# Changing a nanobody against NrdH-redoxin

The target is NrdH-redoxin from Bacillales: MHKIILYTQPDCPPCEYSKLFLQEHGFDFEIKDIQKDPIAKKELIKKYQSFSTPTFIIDDSVIYGFDLEKITTALNIEV

The starting nanobody, numbered sequentially like the target: QVQLQESGGGLVQAGGSLRLSCAASERKFRYYTVGWFRQAPGREREFLAQIALLSGFIYYAESVKDRTTISRDNAKNTVYLEMNNLNADDTGIYFCAAATPSYRITVENVDYWGQGTQVTVSS

Folding the sequences together gives this model.
Amino acid sequence: MHKIILYTQPDCPPCEYSKLFLQEHGFDFEIKDIQKDPIAKKELIKKYQSFSTPTFIIDDSVIYGFDLEKITTALNIEV
Amino acid sequence: QVQLQESGGGLVQAGGSLRLSCAASERKFRYYTVGWFRQAPGREREFLAQIALLSGFIYYAESVKDRTTISRDNAKNTVYLEMNNLNADDTGIYFCAAATPSYRITVENVDYWGQGTQVTVSS
Repeated sequence: MHKIILYTQPDCPPCEYSKLFLQEHGFDFEIKDIQKDPIAKKELIKKYQSFSTPTFIIDDSVIYGFDLEKITTALNIEV
Repeated sequence: QVQLQESGGGLVQAGGSLRLSCAASERKFRYYTVGWFRQAPGREREFLAQIALLSGFIYYAESVKDRTTISRDNAKNTVYLEMNNLNADDTGIYFCAAATPSYRITVENVDYWGQGTQVTVSS
């Protein structure tokens, strides 16, 4: 079981791609929309040093953008 | 590692059409955005079209959108580029490219390039 947080925003095609990927592989994840939630935006910038979406938090890993190799490694899956 | 194989190039008459294919054997191919670029002699690589394989999102370069179609066949792990009404300016090497999903693929963010397939338009 992994703890997964996905930071997103509206009008973000790679964010939608990221949701589809996680759903296809059966993972539960929390979505934090940085446009709707200013606390999430500050958290993304201050805690995770990220200025873009999507950003994946998978257990202890912070992954910027849809980086397939890093994401699959963090999830311990092969695609 | 994804290995891209283009096919469908060759000699085409002006006013004709081309249909190019880009295939890969790796299952992870379907998680990429795949695009087509071309390179005319003495020029830089020019973006033509892209398709995000999981979502189906498509973008076309404005200069070719009225005569170009990009499509996919996920069962065959293949992406197609069709372009109609060819002229001499369409002559060049056509490259398949794969990149992780983003808004737009660019030469700088491509993860894998195919070897290219020559298209020559005769008058």

Every structure and binding effect here is a model's prediction, not an experimental measurement.

1. Q: What do L54R in CDR2 and T100S in CDR3 do to the starting design? A: Predicted binding is reduced, and the start remains the running best. L54 lies against the target's Y17, L20 and F21, while T100 only grazes its F66. The variant has no reliable modelled pose. A charged arginine plausibly suits that greasy helix face poorly, though the two changes cannot be separated.

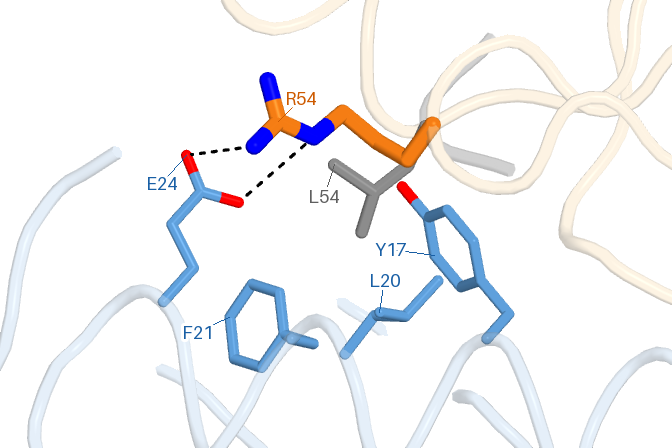
L54R beside the target's Y17, L20, F21 and E24, with the old side chain gray, the new one orange and target residues blue. Each close-up shows one of several predicted models, with close polar atoms joined by dashes; only those that persist from model to model count as bonds in the text.

2. Q: What about reversing a CDR3 charge with D111K? A: Predicted binding is essentially unchanged, so the start is kept. D111 has no lasting contact with the target, whereas lysine forms a salt bridge with the target's E69. The charges match, but the pairing brings no clear gain here.

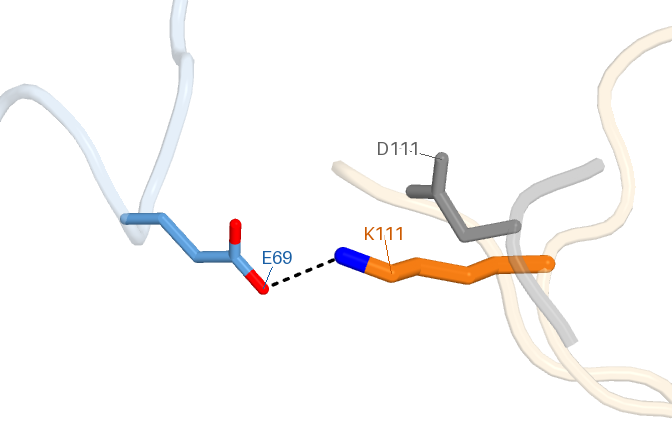
D111K with the target's E69.

3. Q: How does T100N fare? A: It is expected to be a much stronger binder and becomes the running best. Where threonine only brushes the target's F66, asparagine rests against F66 and D67 and hydrogen-bonds to the backbone of L68. Its amide appears to have the right reach and polarity for this spot, outweighing the loss of a backbone hydrogen bond between the binder's Y32 and the target's Y17.

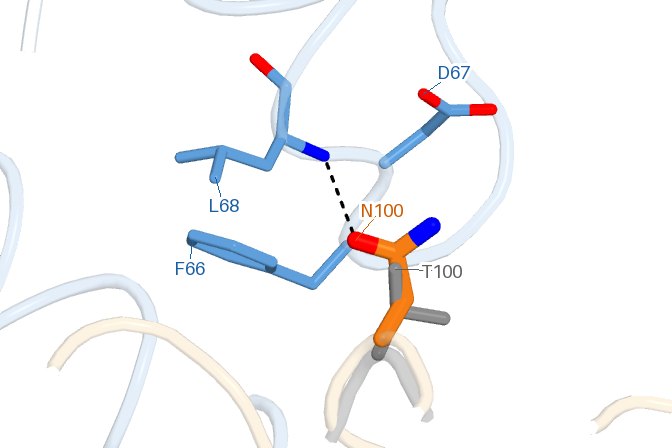
T100N with the target's F66, D67 and L68.

4. Q: With N100 in place, what comes of R30Y+F57N, in CDR1 and CDR2? A: The pair is expected to help, and both changes join the running best. R30 gives up a salt bridge with the target's E24, leaving a tyrosine that just skims Y17 and E24. F57 sits against the target's P13, which asparagine hardly reaches. These thinner contacts do not explain the gain, and neither change can be credited alone.

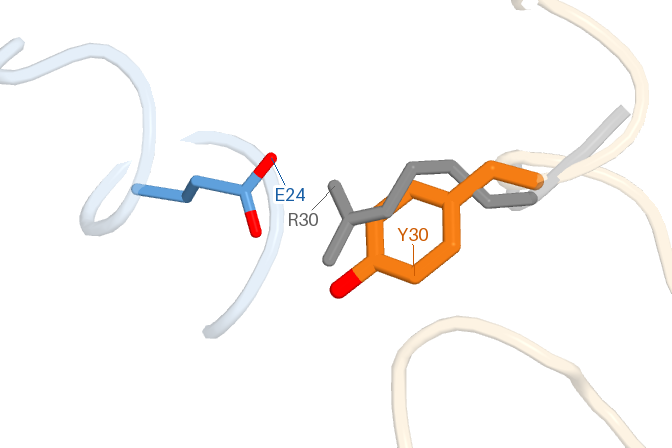
R30Y with the target's E24.

5. Q: What happens with Y31L+S102Y, in CDR1 and CDR3? A: The variant is far less likely to bind, by the model, and is set aside. Y31 nestles against the target's F21, H25, L68 and V79, hydrogen-bonds to E24, and makes a backbone hydrogen bond to Y17. S102 merely grazes the target's P14. No dependable pose emerges. Leucine lacks tyrosine's ring and hydroxyl, a likely cost, though added bulk at 102 may also matter.

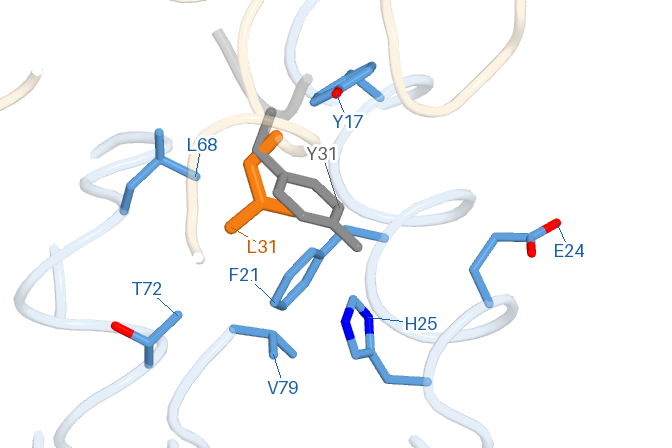
Y31L among the target's Y17, F21, E24, H25, L68, T72 and V79.

6. Q: And Y31I+Y103E? A: Predicted binding is sharply reduced, and neither change is kept. The model cannot place this variant with confidence. Besides removing the Y31 ring, it takes CDR3's Y103 away from the target's C12, P13 and P14. Those largely nonpolar residues would offer glutamate's charge little compensation, so either change could be responsible.

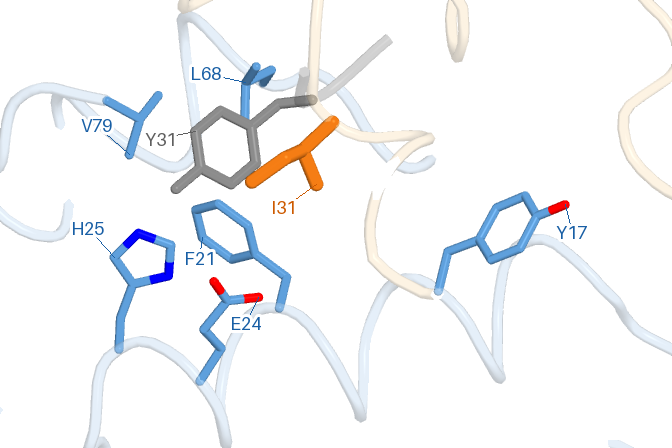
Y31I among the target's Y17, F21, E24, H25, L68 and V79.

7. Q: Where does N57S+N100Y lead? A: It is expected to be a much weaker binder, and the running best stands. Serine at 57 loses the faint contact with the target's P13. Tyrosine at 100 leans on the target's D67 and L68, but the F66 contact and the hydrogen bond to L68's backbone are gone. That looks like the larger loss, suggesting that bulk cannot replace a well-placed amide.

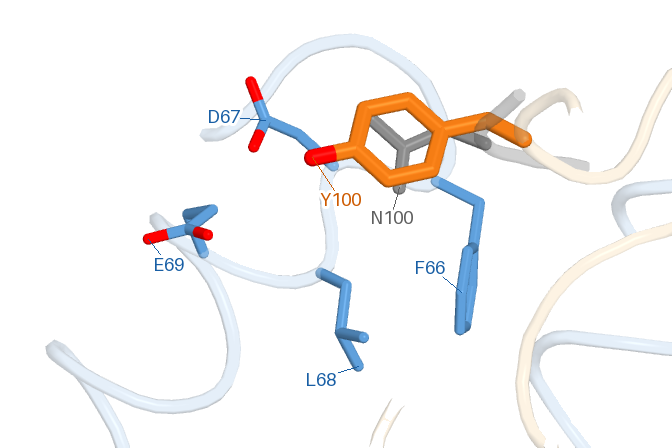
N100Y with the target's F66, D67, L68 and E69.

8. Q: What is the effect of A52F in CDR2? A: This change is expected to hurt badly and is dropped. Both alanine and phenylalanine contact the target's Y17, and the binder's Y30 even gains a backbone hydrogen bond to it. The contacts leave the result unexplained, though a large ring may crowd a space that fits a methyl group.

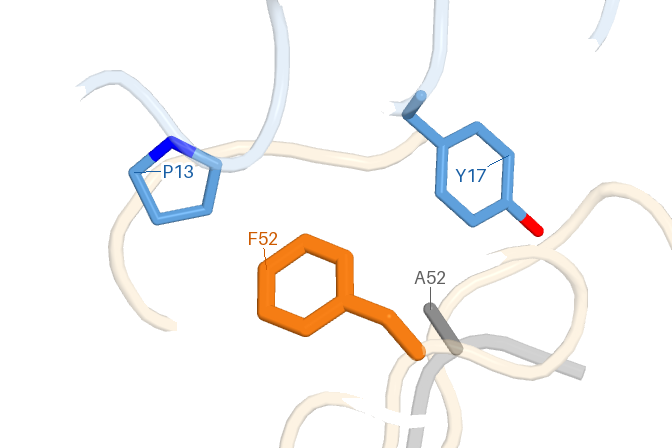
A52F with the target's P13 and Y17.

9. Q: How does N100Y+S102L compare with the running best? A: By the model, it is much less likely to bind, so it is not adopted. It has no trustworthy pose. It removes the amide that bonds to the target's L68 backbone and enlarges the serine beside the target's P14. Both N100Y variants fare poorly, which points toward position 100 without isolating it.

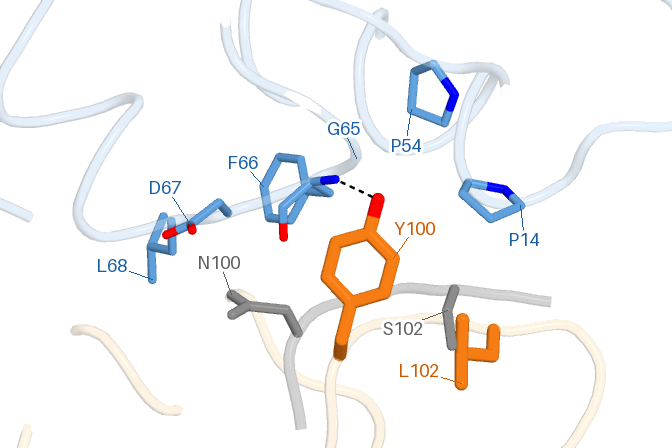
N100Y+S102L with the target's P14, P54, G65, F66, D67 and L68.

10. Q: What about the CDR3 neighbours, S102R+Y103L? A: Predicted binding is reduced, and the running best stays. Arginine, like serine, only brushes the target's P14. Leucine keeps the target's P13 but loses the C12 and P14 contacts that tyrosine makes. A broad ring probably covers this proline-rich patch better than a shorter, branched chain.

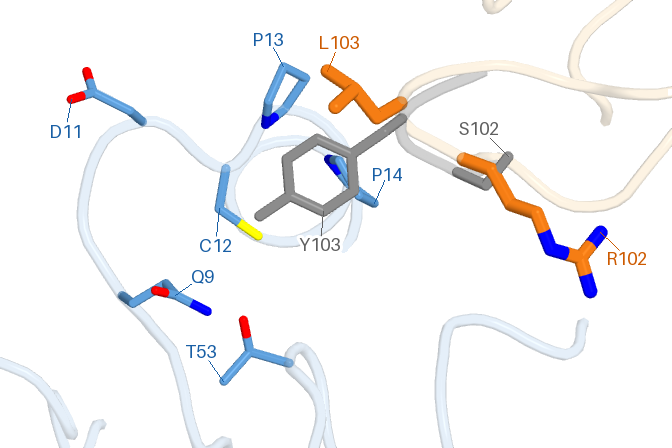
S102R+Y103L with the target's Q9, D11, C12, P13, P14 and T53.

11. Q: What does N57R do alone? A: Predicted binding is about the same, so N57 stays. Arginine settles against the target's P13, which asparagine hardly reaches. Its long chain can offer a nonpolar surface to proline, but the added contact makes no clear difference.

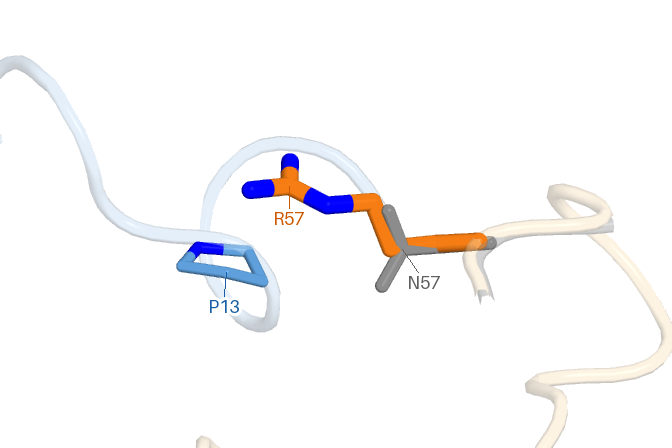
N57R with the target's P13.

12. Q: And the combination N57R+D111K? A: This is expected to be a stronger binder, and it becomes the running best. R57 lies against the target's P13, and K111 forms a salt bridge with the target's E69, while the binder's K28 loses its own bridge to that residue. Each change looks neutral alone, although D111K is tested singly only on the starting design. Two small benefits may be adding up.

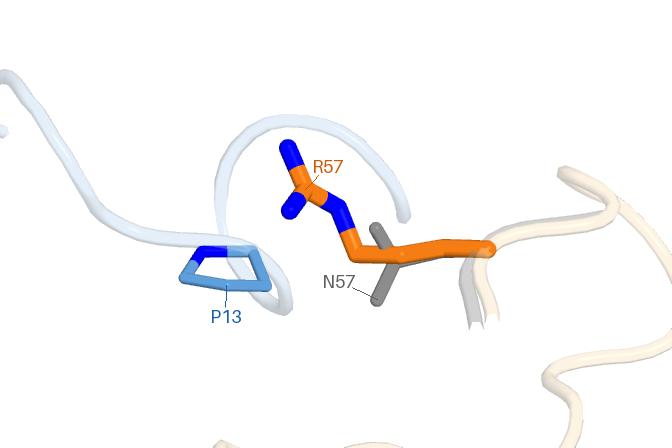
N57R, from N57R+D111K, with the target's P13.

13. Q: Building on R57 and K111, how does Y31L+N100I do? A: It is expected to hurt greatly and is discarded. The model finds no convincing pose. Y31's side chain hydrogen-bonds to the target's E24 and H25, and N100's to the L68 backbone. Purely hydrocarbon side chains can make none of these bonds, which may explain the decline.

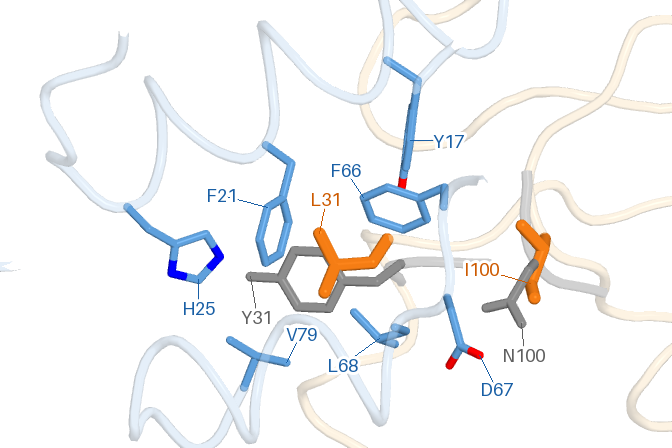
Y31L+N100I with the target's Y17, F21, H25, F66, D67, L68 and V79.

14. Q: What follows from Y31P+Y103M? A: A far weaker binder is expected, leaving the running best in place. The pose is again uncertain. Proline removes the ring lying against the target's F21 and H25 and constrains the CDR1 backbone. Flexible methionine replaces the flat surface covering the target's C12, P13 and P14. Both could contribute.

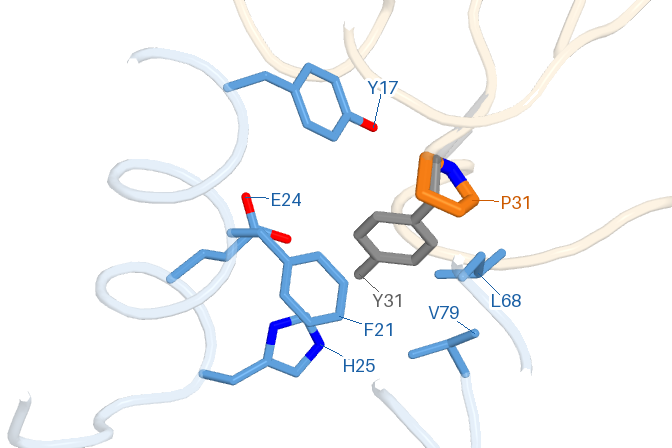
Y31P, laid onto the earlier design's pose, with the target's Y17, F21, E24, H25, L68 and V79.

15. Q: How about Y31T with Y112F in CDR3? A: Predicted binding is greatly reduced, and neither change carries forward. No reliable pose is found. Y112 has only a glancing contact with the target's E69, making position 31 the likelier cause. Threonine keeps a hydroxyl but is probably too short to span the target's F21, E24, H25 and L68.

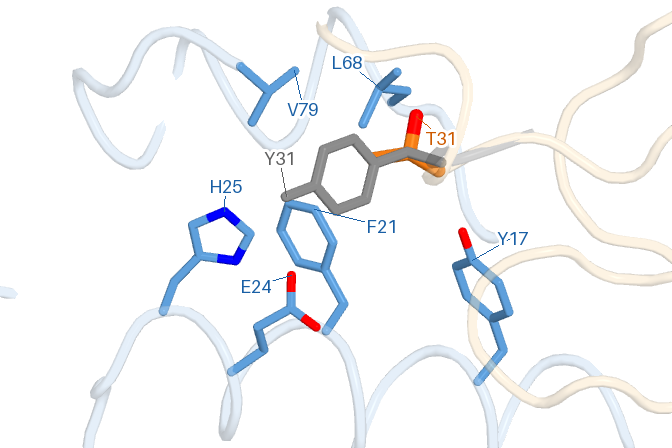
Y31T, laid onto the earlier design's pose, with the target's Y17, F21, E24, H25, L68 and V79.

16. Q: What is the result of Y30R+N100I? A: The model makes it far less likely to bind, and the running best holds. The binder's R30 and L54 each gain a backbone hydrogen bond to the target's Y17. Isoleucine at 100, however, just grazes the target's F66, losing the D67 contact and the bond to L68. Since R30 is also present when T100N brings its large predicted gain, losing asparagine is the more plausible cause.

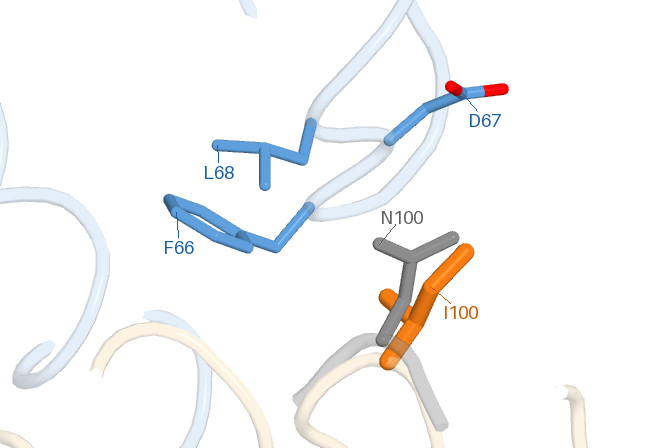
N100I with the target's F66, D67 and L68.

The best design overall is variant 12, carrying R30Y+F57R+T100N+D111K relative to the start. It is expected to be a much stronger binder than the starting nanobody, and its interface is modelled with confidence.

Its sequence is: QVQLQESGGGLVQAGGSLRLSCAASERKFYYYTVGWFRQAPGREREFLAQIALLSGRIYYAESVKDRTTISRDNAKNTVYLEMNNLNADDTGIYFCAAANPSYRITVENVKYWGQGTQVTVSS

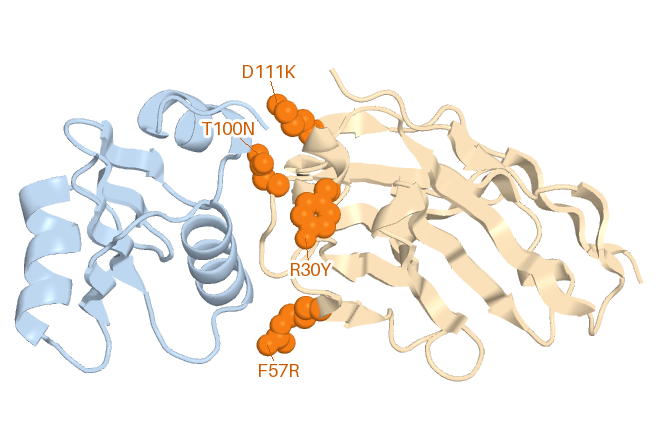
The whole final complex, with the target pale blue, the binder pale orange and side chains that differ from the start as orange spheres.

So what does this target want? The predictions most clearly favor asparagine at binder position 100, lying against the target's F66 and D67 and bonding to the L68 backbone. They also favor tyrosine at 31, its ring against the target's F21, H25, L68 and V79 and its hydroxyl near E24 and H25, and tyrosine at 103, covering C12, P13 and P14. Both tyrosines are only ever replaced alongside another change, so their importance is inferred.

Around the target's Y17, the predictions favor a small residue at binder position 52 and, more tentatively, a hydrophobic one at 54. The binder's Y32 and P101, never varied, add contacts with the target's L68, Y17 and F66. Arginine at 57 and lysine at 111, facing the target's P13 and E69, are favored as a pair. The predictions argue against a bulky ring at 52, tyrosine or isoleucine at 100, and giving up the aromatic rings at 31 or 103.